Biochemist: The target is an OmpR family DNA-binding response regulator from Phyllobacterium: MTHLSKILIIVPDRGFRRSIEFALEVEGYKAVSFSTMDAASDEIQASKADCAVIDETALKNDSASWNTLRHVPIPVIMLVDRAHPFPEASFVRFLIKPVFGNALITEIRKLTGDKPDPSDTSLRENP

The starting binder is a nanobody, numbered sequentially along its chain: QVQLVESGGGSVQAGGSLRLSCAASGSTLDNYAMGWFRQAPGKEREGVAALLVDDGSTYYANSVKGRFTVSLDNAKNTVYLQMNSLKPEDTALYYCAAGKDDDSLTSFLGGMDYWGQGTQVTVSA

In silico complex, binder last:
Amino acid sequence: MTHLSKILIIVPDRGFRRSIEFALEVEGYKAVSFSTMDAASDEIQASKADCAVIDETALKNDSASWNTLRHVPIPVIMLVDRAHPFPEASFVRFLIKPVFGNALITEIRKLTGDKPDPSDTSLRENP
Amino acid sequence: QVQLVESGGGSVQAGGSLRLSCAASGSTLDNYAMGWFRQAPGKEREGVAALLVDDGSTYYANSVKGRFTVSLDNAKNTVYLQMNSLKPEDTALYYCAAGKDDDSLTSFLGGMDYWGQGTQVTVSA
């Protein structure tokens, strides 16, 4: 519960959305989830979240929809079914589904600079 | 309107087991997300386990995986938390909570509309 970073989740599939949402909340993140990009629009533009986790199914498969990612003012992790031609050195980082264990949490920590999870209350970051 | 009443809390030595119950009244639990949360003295409330009533999906905090099990008895409109291999760090006030599992649910903690009064669990070394 020492992570107060806010993470947006945009995943159309309800079961998958709920699983990500709970996984982030139990790691101490503030998670706010949406089924569509439109529903999340105000939260995205507010620029208050530390990153967004977006399933590619939330985007139409056209250049206009993918181009909108360039205007998202916070870091983006895209969840994709297969490797994309875009390199991660661009404005978006990709994770190939299925996303196992702590892979998503690890990527979020890289983007947010968060310390390791202190769910074990004895854990201290100062190695 | 949903009313939730927890029971089953108590004191137990480390390694012991307890089963918490959350009896719901005022509505069926269809289309609800049910959650167990806990708050230890001086700490913030944290999620422990959750269950989506529609498909039976369950979720657990890493600190309790393999030790705790959430389940539902539809006939009794009751959600359970079986807690095995209890540790002193599990000592807390445990709450049951419920919220509609639809698109308006944007977070588990923030989307829980109904909360029980809590039941105390104390685990001694």

Where do they meet?

Structural biologist: Along a target helix bearing R14, R17, R18, E21, F22, E25 and V26, and a strand around S33. The binder's CDR3 aspartates face the arginines, while its A50, Y59 and F108 pack against F22. Every structure and binding outcome here is computed, not measured.

Biochemist: Is S107L, in CDR3, a favourable substitution?

Structural biologist: No, it is predicted to be unfavourable. The binder's S107 makes a backbone hydrogen bond with target E21, and the mutant has no reliable pose. Leucine may be too bulky for this turn.

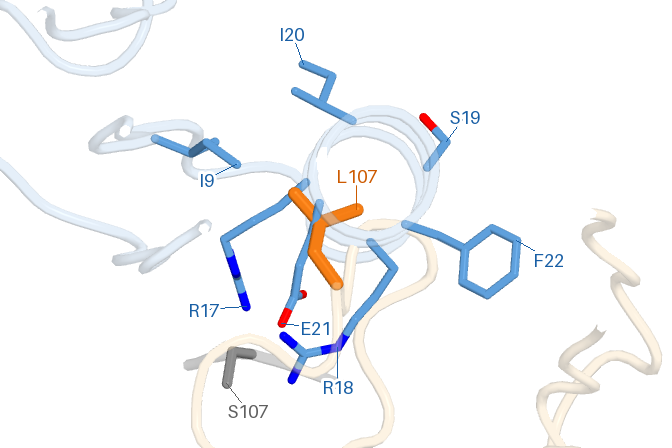
S107L overlaid on the earlier pose near target R18, E21 and F22, with the old side chain gray, the new one orange and target residues blue. The close-ups each come from a single predicted structure, whose polar contacts are dashed; the discussion ignores those that don't recur across predictions.

Biochemist: How does F108Y bind compared with the incumbent, our best design so far?

Structural biologist: More weakly, by prediction. The binder's F108 lies against target R18, E21 and F22, with backbone hydrogen bonds to E21 and E25. Tyrosine gives no convincing complex, perhaps because its hydroxyl fits poorly in that space.

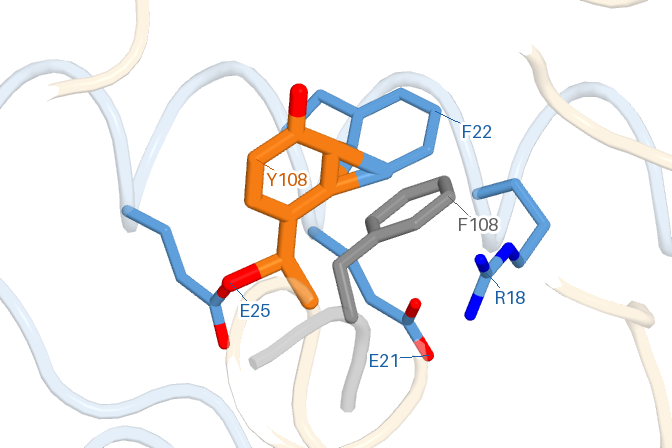
F108Y with target R18, E21, F22 and E25.

Biochemist: Is T106P+L109F going to bind worse?

Structural biologist: No, it is predicted to bind better, and becomes the incumbent. P106 keeps threonine's backbone hydrogen bonds to target S33. F109 keeps leucine's backbone bond to E25 and adds packing on F22, E25 and V26. Binder N62 gains a hydrogen bond to target N102, while S107 loses its bond to E21. Proline may stiffen the loop and phenylalanine cover greasy surface, but their contributions cannot be separated.

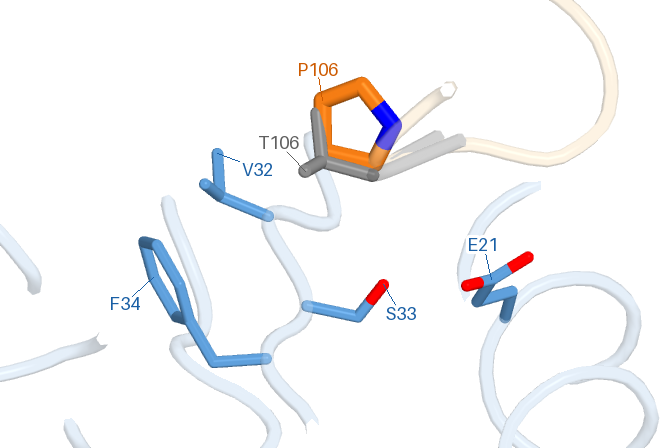
T106P with target E21, V32, S33 and F34.

Biochemist: If we introduce D101T, should we expect improvement?

Structural biologist: No, expect a steep decline. The binder's D101 forms salt bridges with target R14 and R18. Neutral threonine cannot, which plausibly explains why no dependable pose emerges.

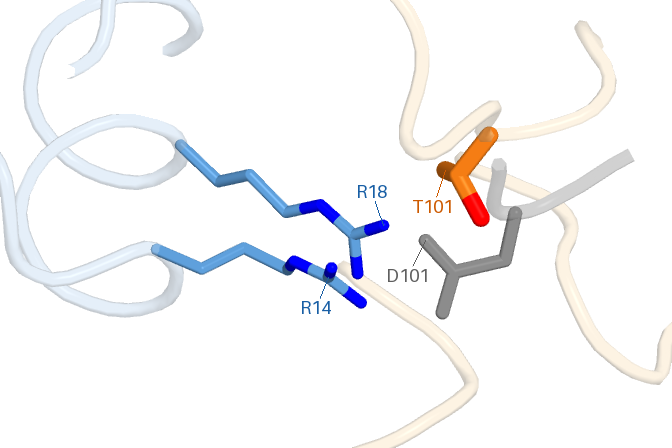
D101T with target R14 and R18.

Biochemist: Is binding diminished in L105G+F109R?

Structural biologist: Yes, greatly, in the prediction, with no credible pose. The binder's L105 now only grazes target E21, but F109 covers F22 and V26. Arginine puts charge on that hydrophobic patch and glycine may loosen the loop; either could be responsible.

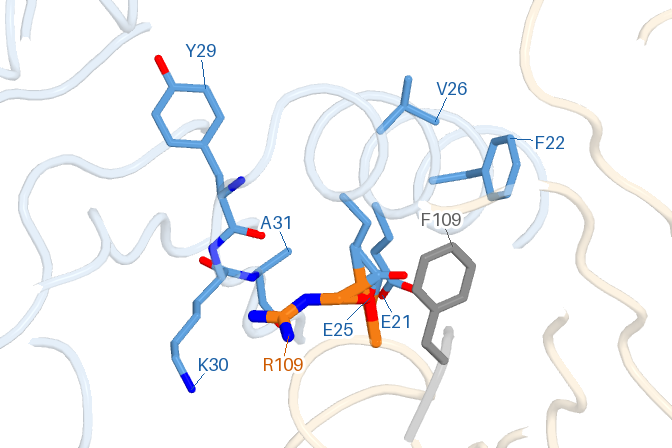
F109R with target F22, E25 and V26.

Biochemist: Does F109N weaken or strengthen the grip?

Structural biologist: It sharply weakens the predicted grip, leaving the docking uncertain. This substitution stands alone, so it suggests that a small polar amide cannot replace the ring against target F22 and V26.

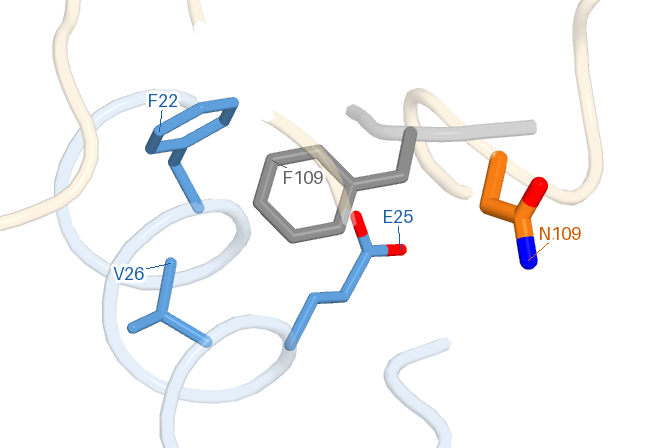
F109N with target F22, E25 and V26.

Biochemist: Would D101K+L105N be favourable?

Structural biologist: No, the prediction is unfavourable. K101 trades aspartate's arginine salt bridges for one with target E21, and packs against the like-charged R18. N105 has no lasting contact. Binder D55 picks up target R14, but P106 loses its backbone-to-backbone bond with S33. The new pairings apparently compensate only in part.

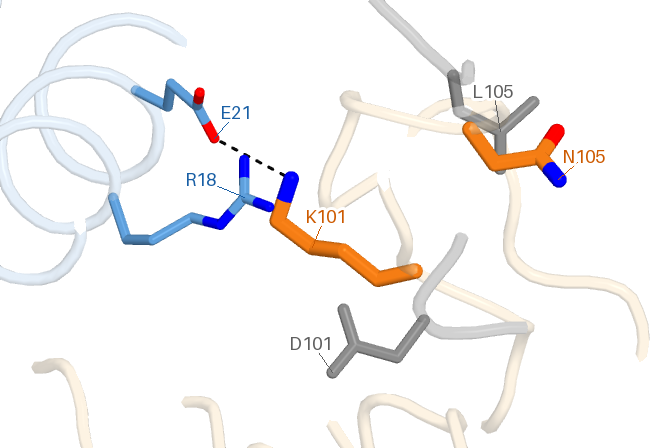
D101K+L105N with target R18 and E21, the old binder overlaid on the new pose.

Biochemist: How does G110Y compare with the incumbent?

Structural biologist: Its computed binding is much weaker, with no settled pose. The binder's G110 just brushes target E25, so lost contacts hardly explain it. CDR3 may need glycine's compactness or backbone freedom here.

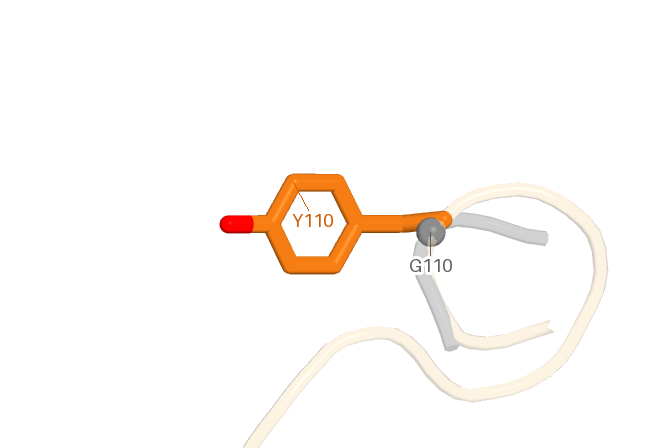
G110Y overlaid on the earlier pose, with no target residue close enough to draw.

Biochemist: Is Y59D, in CDR2, going to bind worse?

Structural biologist: Yes, far worse by prediction. The binder's Y59 rests on target R18, S19 and F22, and the mutant finds no trustworthy placement. Aspartate might seem to suit a nearby arginine, but the broad ring probably matters more.

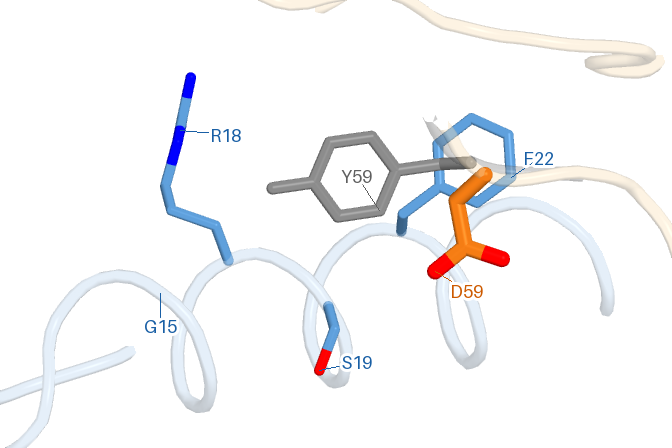
Y59D overlaid on the earlier pose near target G15, R18, S19 and F22.

Biochemist: With L105R, should we expect improvement?

Structural biologist: Yes, improvement is expected, and it becomes the incumbent. Where leucine skimmed target E21, arginine packs on R18, although binder N62 loses its bond to target N102. The like charges sit close, but arginines can stack, and the binder's neighbouring aspartates may offset the repulsion.

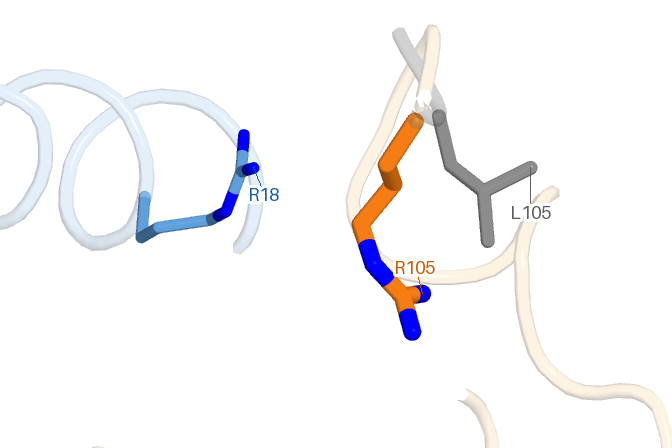
L105R with target R18.

Biochemist: Is binding diminished in P106Q+F108W?

Structural biologist: Yes, the modelled loss is large. W108 keeps the ring's packing and hydrogen-bonds to target R18 and E21. However, Q106 loses proline's bonds to S33 and only skirts the strand. Binder S107 leaves A31, and D101 loses a backbone bond to R14. Either substitution could be shifting the loop.

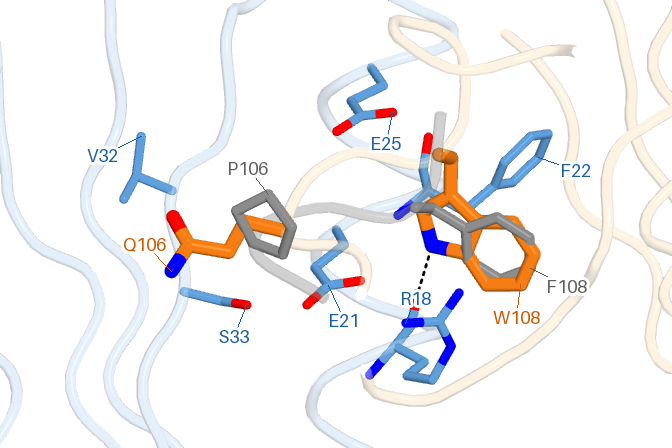
P106Q+F108W with target R18, E21, F22, E25, V32 and S33.

Biochemist: Does R105F+F108V weaken or strengthen the grip?

Structural biologist: It is predicted to weaken it severely, and no clear pose remains. Both original side chains pack on target R18, and F108 also meets E21 and F22. Valine probably underfills that space, though R105F may share the blame.

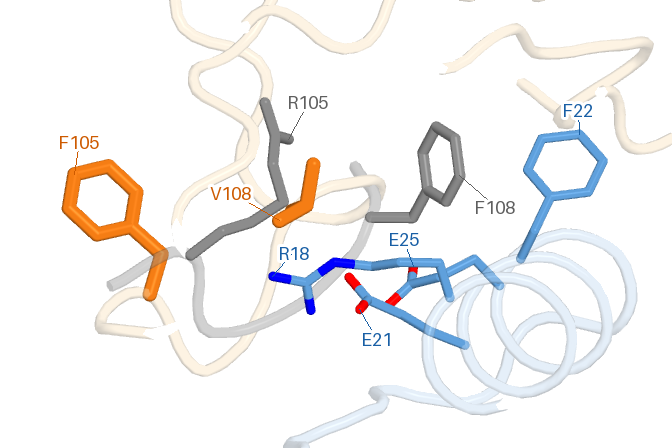
R105F+F108V with target R18, E21, F22 and E25.

Biochemist: Is L52V+D55S, in CDR2, a favourable change?

Structural biologist: Yes, it is predicted to be favourable and is carried forward. V52 gives up leucine's packing on target R18, and position 55 has no consistent contact before or after. The contacts don't explain the gain.

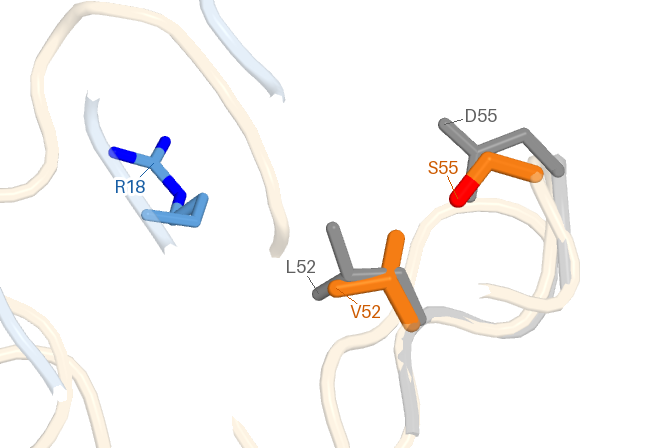
L52V+D55S with target R18.

Biochemist: How does M112F bind relative to the incumbent?

Structural biologist: More tightly in the model, so it takes over. Neither side chain at this CDR3 position holds a target contact, and framework A61 stops packing on target V26. The ring might support the loop internally, but that is conjecture.

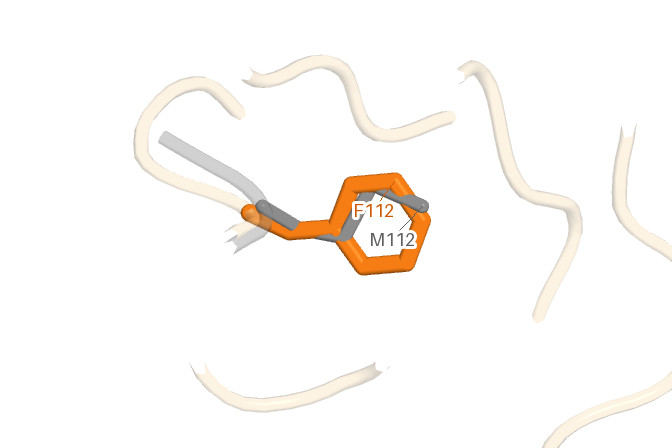
M112F, with no target residue close enough to draw.

Biochemist: Is D102S+F109Y going to bind worse?

Structural biologist: Yes, predicted binding is much worse, without a well-defined pose. The binder's D102 makes a backbone hydrogen bond with target R18, and F109 lies on F22, E25 and V26. Removing a charge near the arginines or adding a hydroxyl at the hydrophobic patch could each hurt.

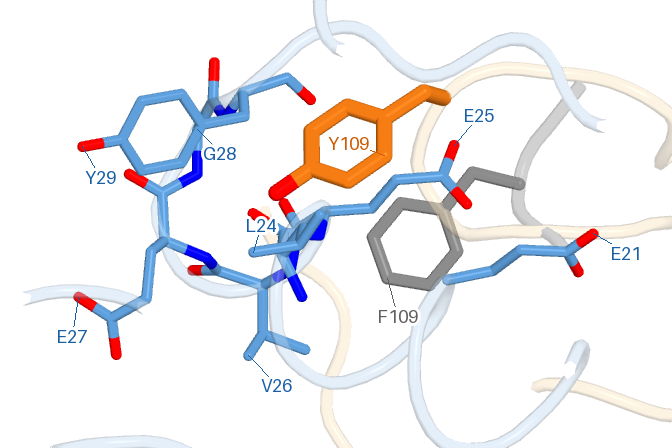
F109Y overlaid on the earlier pose near target E21, E25 and V26.

Biochemist: If we introduce D102N+R105Y, should the binder improve?

Structural biologist: No, expect a decline. Both positions let go of target R18: N102 merely grazes R14, and Y105 has no stable contact. Binder P106 gains packing on V32 and S33, and A61 returns to V26, while S107 leaves A31. Those gains seem insufficient to repay the loss at R18.

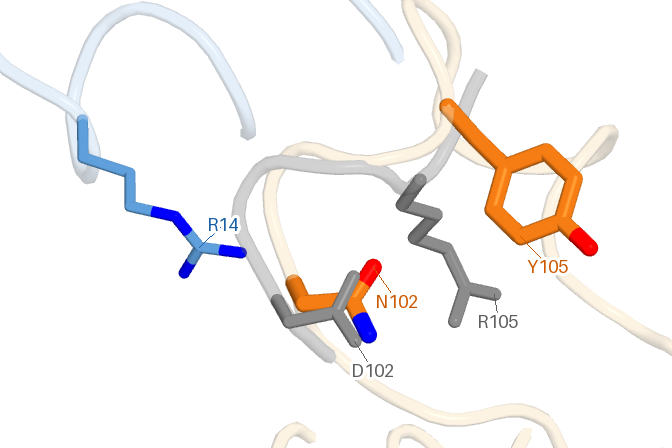
D102N+R105Y with target R14, the old binder overlaid on the new pose.

Biochemist: Is binding diminished in D101G?

Structural biologist: Yes, drastically, according to the prediction. The binder's D101 has a salt bridge to target R18 and a backbone hydrogen bond with R14. Glycine yields no reliable complex and, like threonine and lysine, lacks the negative charge that seems to matter here.

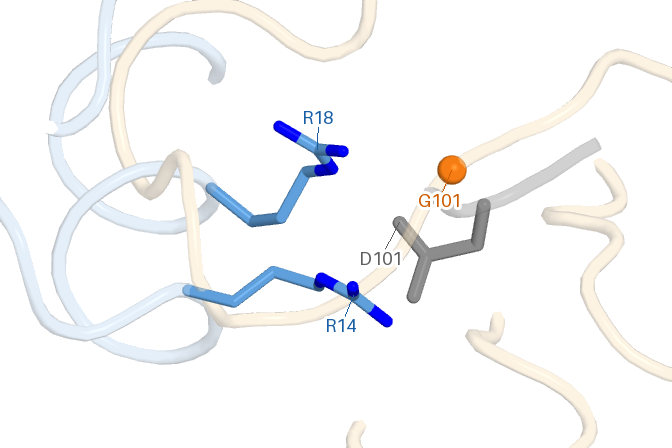
D101G overlaid on the earlier pose near target R14 and R18.

Biochemist: Which design is best overall?

Structural biologist: The one carrying L52V+D55S+T106P+L105R+L109F+M112F. It has a confidently modelled interface and is predicted to bind far better than the start.

Its sequence is: QVQLVESGGGSVQAGGSLRLSCAASGSTLDNYAMGWFRQAPGKEREGVAALVVDSGSTYYANSVKGRFTVSLDNAKNTVYLQMNSLKPEDTALYYCAAGKDDDSRPSFFGGFDYWGQGTQVTVSA

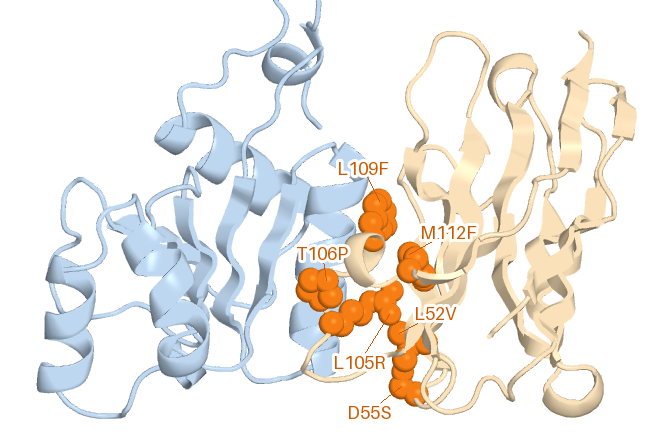
The whole final complex, with the target pale blue, the binder pale orange and side chains that differ from the start as orange spheres.

Biochemist: So what does this target want from a binder?

Structural biologist: The predictions favour acids facing its arginines and aromatic rings around its F22. On the binder, that means D101 pairing with target R18, D103 with R14 and R17, and Y59, F108 and F109 covering the helix. Arginine at 105 adds packing on R18 despite its charge. P106 holds the target's strand through backbone bonds, and S107 hydrogen-bonds to E25. Keeping D102 looks prudent, though it is never changed alone. V52 with S55, and F112, are favoured without steady target contact.

The predictions argue against removing the acid at 101, putting small polar residues at 59 or 109, adding a hydroxyl to F108, or placing bulky side chains at 107 or 110.